Fitting a helical minibinder to fructosamine kinase

This site on Curtobacterium fructosamine kinase poses a mixed chemical problem. Leucine, valine and aromatic side chains form a greasy surface, interrupted by charged residues and exposed backbone. A binder must cover the nonpolar parts while compensating any polar groups it takes out of water.

Target sequence: MTGAAGDRQDGPMAETYVKTFTDPDEATAEAAGLEWLAEAEDAGGTRIARVLAHPEPRVLHLEQISDGAPTPEQAERFGRSLAHTHAAGAPHWGAPSPGFLQQGSLRMGRSRTAFVSAADAPDTWGAFFAEYRIRDYVSRIVDQGGFDGSEAAVFERVAGRLEDGEFDSPQPALVGDGPARLHGDLWAGNVLWPTPGQPVDGTTPTGAVLIDANPHGGHAETDLALLGLFGLPRLETVLAAYDEESPLAEGWQDRVELHQLAPLLLHVFLFGLLVHRGGAPSSPPLRVTAAVRLMPGSSS

The starting binder, with 73 residues and two helices: DDEKERELFLAFVKAALEYLNAFKEYFEAFLDDDSSEEELEEAYRELREGKEDFAEAFRAYYSFVKAKERRRR

All structures and binding outcomes here are computer predictions, with nothing measured experimentally. Each trial mutates the baseline, the best binder so far.

1. With p.Leu10Phe + p.Phe23Tyr + p.Gly50Ala + p.Ser63Gly introduced, predicted affinity rises. Binder Tyr23 keeps the old ring's packing and adds hydrogen bonds to the backbone of target Glu257 and Leu261, plausibly satisfying polar groups in a greasy setting. Binder Phe10 reaches target Pro281, while Ala50 and Gly63 make no lasting contact. No mutation is tested alone, and all four enter the baseline.

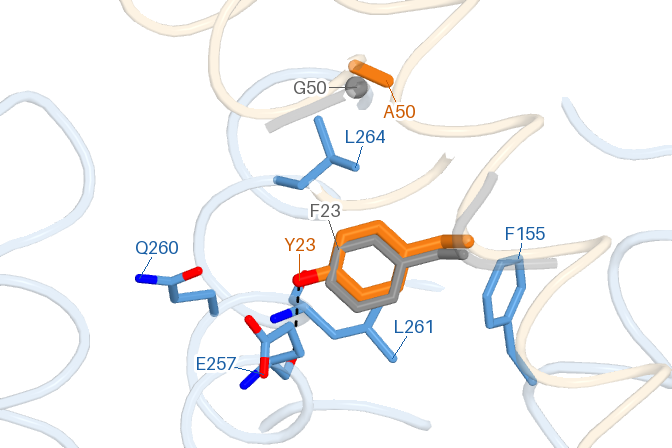
Binder p.Phe23Tyr + p.Gly50Ala, with old side chains gray, new ones orange, and target residues including Phe155, Glu257 and Leu261 blue. The close-ups each come from a single predicted structure, whose polar contacts are dashed; some don't hold up in repeat predictions, and the text doesn't count them.

2. Modelled engagement of the target by the p.Leu20Gln + p.Tyr23Gly + p.Phe58Tyr + p.Arg73Glu variant wanes sharply. No reliable binding arrangement emerges. In the baseline, binder Leu20 and Tyr23 both cover target Phe155 and Leu264, so making one polar and removing the other's side chain probably hollows out the interface.

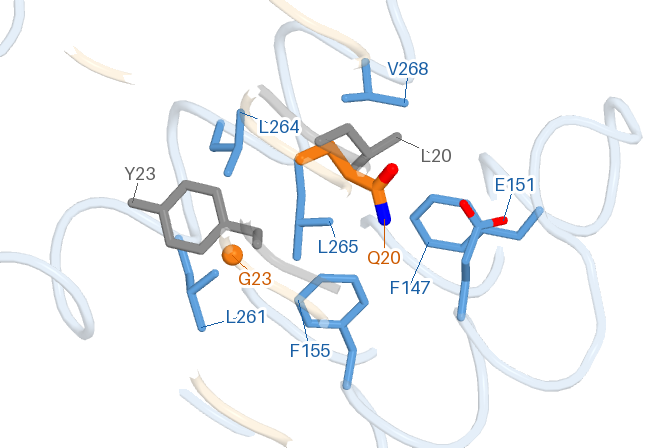
Binder p.Leu20Gln + p.Tyr23Gly with target Phe147, Phe155 and Leu264.

3. Provided p.Lys51Tyr + p.Tyr62Leu + p.Arg70Lys is present, the binder's hold is expected to loosen greatly. Position 51 trades a salt bridge with target Glu257 and a hydrogen bond to Gln260 for bonds to the Gly228 and Leu229 backbone. Binder Leu62 still meets target Trp187, but binder Tyr23 loses its bond to Leu261. The bulky new tyrosine may disturb how the helices sit.

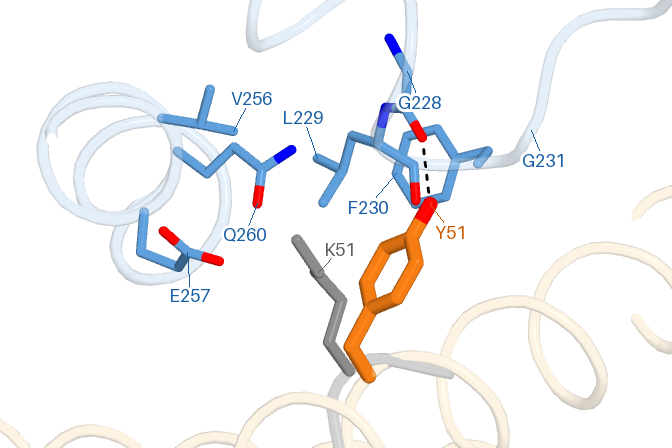
Binder p.Lys51Tyr with target Gly228, Leu229 and Glu257.

4. With p.Ala16Leu + p.Tyr19His + p.Phe27Met, the modelled complex seems more loosely bound. Binder Leu16 reaches target His267, Val268 and Phe271, while positions 19 and 27 keep their partners. However, the binder shifts, and its Phe54 leaves target Leu264. Extra bulk at position 16 may act as a wedge.

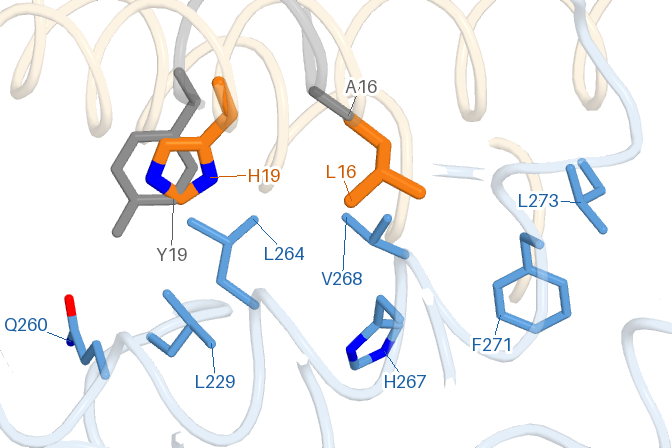
Binder p.Ala16Leu + p.Tyr19His with target Leu264, His267 and Phe271.

5. With p.Leu17Phe + p.Tyr19Arg + p.Lys51Met + p.Phe58Lys introduced, predicted affinity falls steeply. The variant cannot be placed with confidence. Binder Tyr19 normally rests on target Leu264, and Phe58 on target Trp187 and Phe230. Charges probably suit these nonpolar patches poorly, because burying a charge strips away its water.

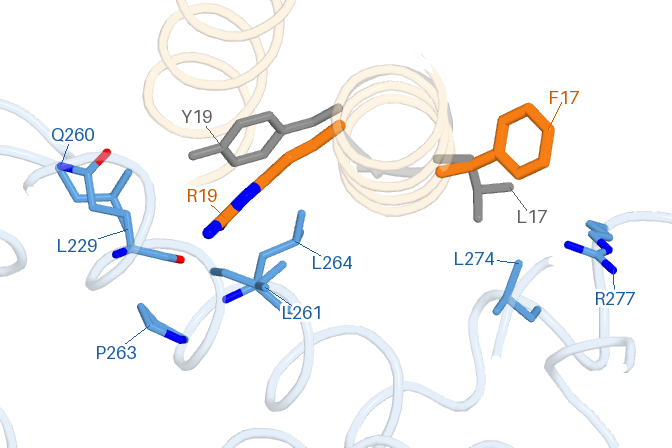
Binder p.Leu17Phe + p.Tyr19Arg, laid onto the baseline pose, with target Leu264 and Leu274.

6. Computed engagement by the p.Glu5Ser + p.Leu20Lys + p.Phe30His + p.Arg70Phe variant drops markedly. Binder Lys20 abandons leucine's hydrophobic cluster and pairs with target Glu151, position 30 loses target Phe167, and the binder moves. New salt bridges apparently cannot repay the lost packing.

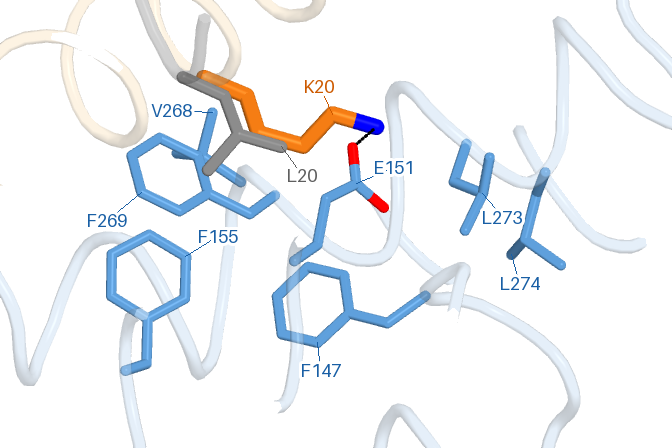
Binder p.Leu20Lys with target Phe147, Glu151 and Phe269.

7. With p.Phe10Tyr + p.Phe12Leu + p.Leu47Phe present, the binder's hold is predicted to slacken greatly. Binder Tyr10 bonds to the backbone of target Pro281, but the smaller Leu12 no longer reaches target His267. Binder Phe47 stays against target Glu257 as the pose changes, while binder Tyr23 and Phe30 lose contacts. These scattered losses may outweigh the new bond.

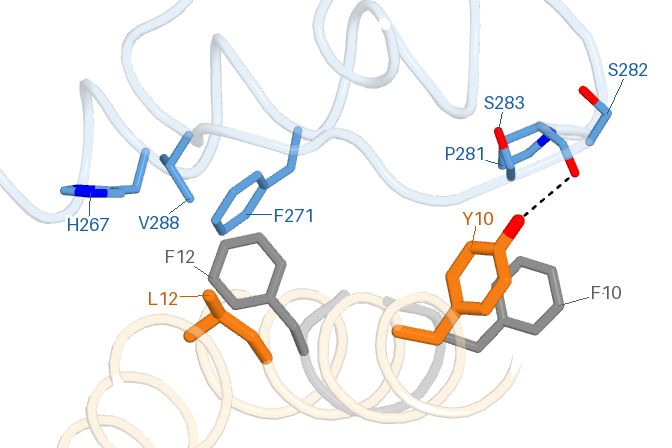
Binder p.Phe10Tyr + p.Phe12Leu with target His267, Phe271 and Pro281.

8. With p.Phe12Trp + p.Lys51His + p.Phe54Tyr, the modelled complex seems more tightly bound. Binder Trp12 still covers target His267 and Phe271, and binder Tyr54 retains its packing while adding a hydrogen bond to His267. Binder His51 gives up lysine's polar partners for the backbone of target Leu229, as binder Arg48 regains a salt bridge to target Glu257. Any of these could contribute, and all three mutations join the baseline.

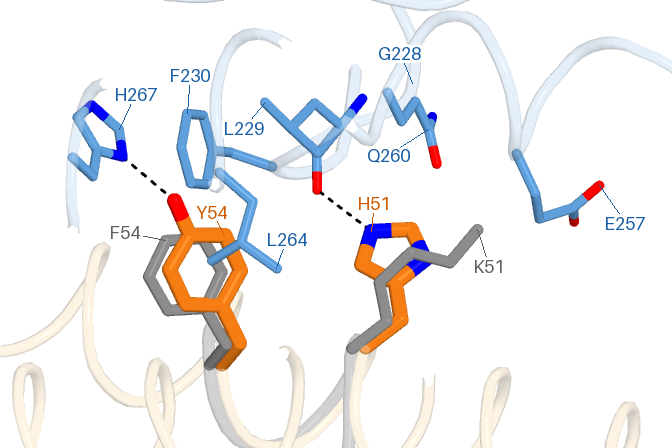
Binder p.Lys51His + p.Phe54Tyr with target Leu229, Phe230 and His267.

9. With p.Tyr19Phe + p.Tyr23Phe + p.Ala55Met + p.Phe58Trp introduced, computed affinity falls. All four positions still pack against the target, but Phe23 lacks the hydroxyl that bonds to its backbone. Binder Tyr54 and Arg59 also lose their hydrogen bonds, suggesting that nonpolar contact does not replace these links.

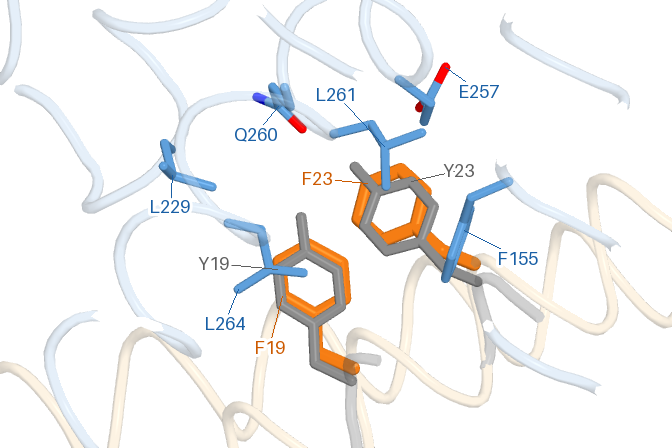
Binder p.Tyr19Phe + p.Tyr23Phe with target Glu257, Leu261 and Leu264.

10. Predicted engagement by the p.Lys14Arg + p.Glu28Arg + p.Arg73Tyr variant persists essentially unchanged. Binder positions 14 and 73 have no stable partner before or after, and Arg28 only grazes target Val154, where glutamate packs. That contact appears to matter little, and the baseline stays.

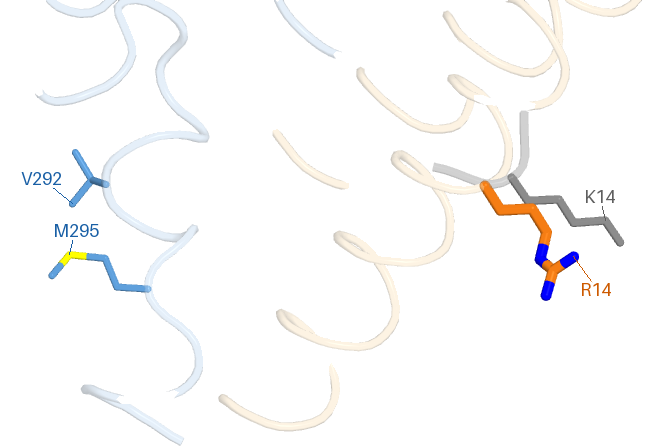
Binder p.Lys14Arg with target Val292 and Met295.

11. Provided p.Lys24Ile + p.Phe30Tyr + p.Arg73Tyr is present, the binder's grip is expected to stay about the same. Its Ile24 exchanges target Val154 for Phe155, its Tyr30 bonds to target Glu166, and its Tyr73 touches target Ala5. Binder Tyr23, Leu31 and Arg48 lose contacts, perhaps cancelling the gains. These mutations are not kept.

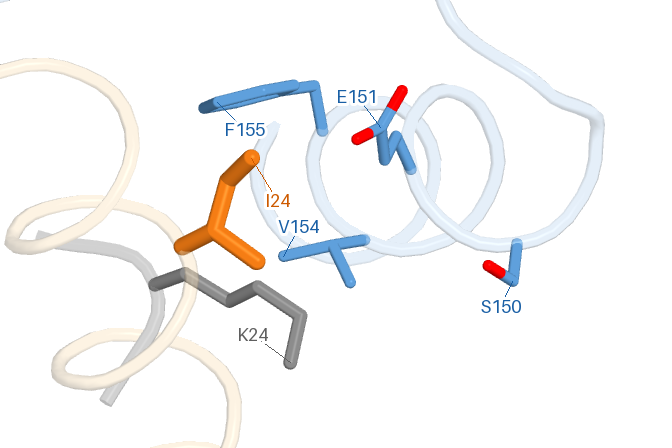
Binder p.Lys24Ile with target Glu151, Val154 and Phe155.

12. With p.Phe10Leu + p.Tyr44Leu + p.Glu46Arg + p.Phe58His, the modelled complex seems about as tightly bound. Binder Leu44 touches target Glu257 without tyrosine's hydrogen bond, and binder His58 keeps a flat ring against target Trp187 and Phe230. Positions 10 and 46 lack steady contacts in either design. Preserved packing may suffice here, and the baseline is unchanged.

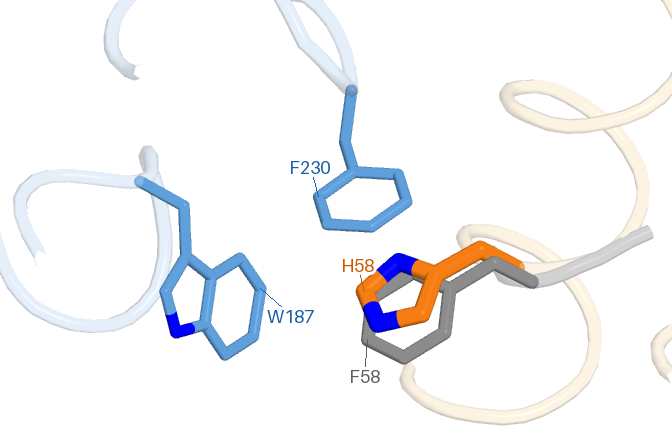
Binder p.Phe58His with target Trp187 and Phe230.

13. With p.Leu17Val + p.Tyr23Trp + p.Arg59Leu introduced, predicted affinity declines. Binder Trp23 bonds to the backbone of target Glu257 but no longer Leu261, and binder Leu59 cannot make arginine's bond to target Phe230. The binder shifts, possibly to accommodate the larger ring, and its Leu31 loses backbone bonds to target Arg157 and Arg161.

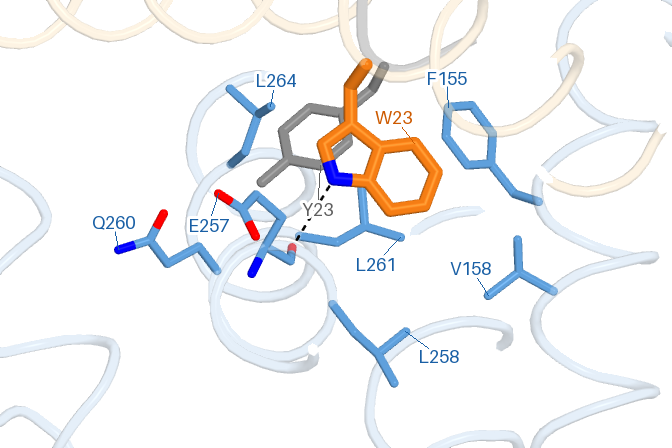
Binder p.Tyr23Trp with target Phe155, Glu257 and Leu261.

14. Modelled engagement by the p.Tyr23Leu + p.Lys24His + p.Phe27Tyr + p.Leu47Tyr variant weakens severely. Without a dependable structure, new contacts cannot explain the result. Losing both the ring and the hydroxyl of binder Tyr23 is one plausible contributor.

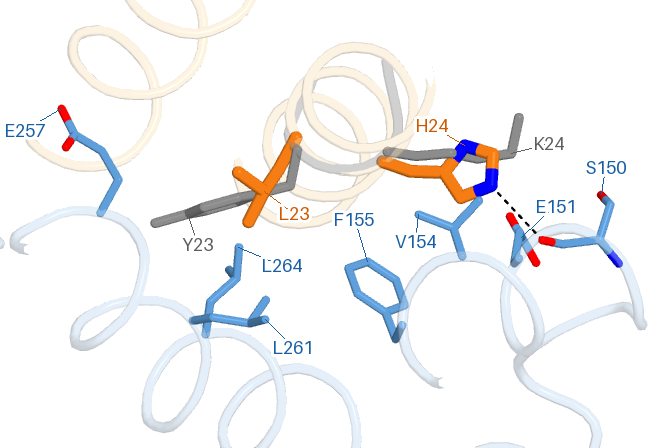
Binder p.Tyr23Leu + p.Lys24His with target Glu151, Phe155 and Leu261.

The best predicted design combines the mutations of trials 1 and 8: DDEKERELFFAWVKAALEYLNAYKEYFEAFLDDDSSEEELEEAYRELREAHEDYAEAFRAYYGFVKAKERRRR

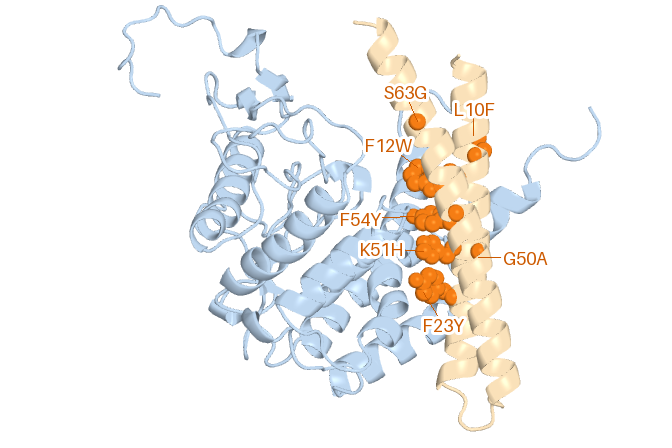
The final complex, with the target pale blue, the binder pale orange, and side chains that differ from the start as orange spheres.

The predictions favor a hydrophobic center supported by well-placed hydrogen bonds, although grouped mutations leave each residue's role an inference. On the binder's first helix, they favor nonpolar Leu20 against target Phe147, Phe155, Leu264 and Val268, and Tyr23 packing nearby while bonding to target backbone. An aromatic residue at position 12 and a small one at 16 suit the surface around target Phe271, and phenylalanine or tyrosine at 30 covers target Phe167.

On the second helix, the favored design links binder His51 and Arg59 to the backbone of target Leu229 and Phe230, and binder Tyr54 to target His267. A ring at position 58 suits target Trp187 and Phe230. The predictions argue against polar or charged residues at binder position 20, replacing Tyr23, and adding bulk that gains a local contact while displacing the rest of the interface.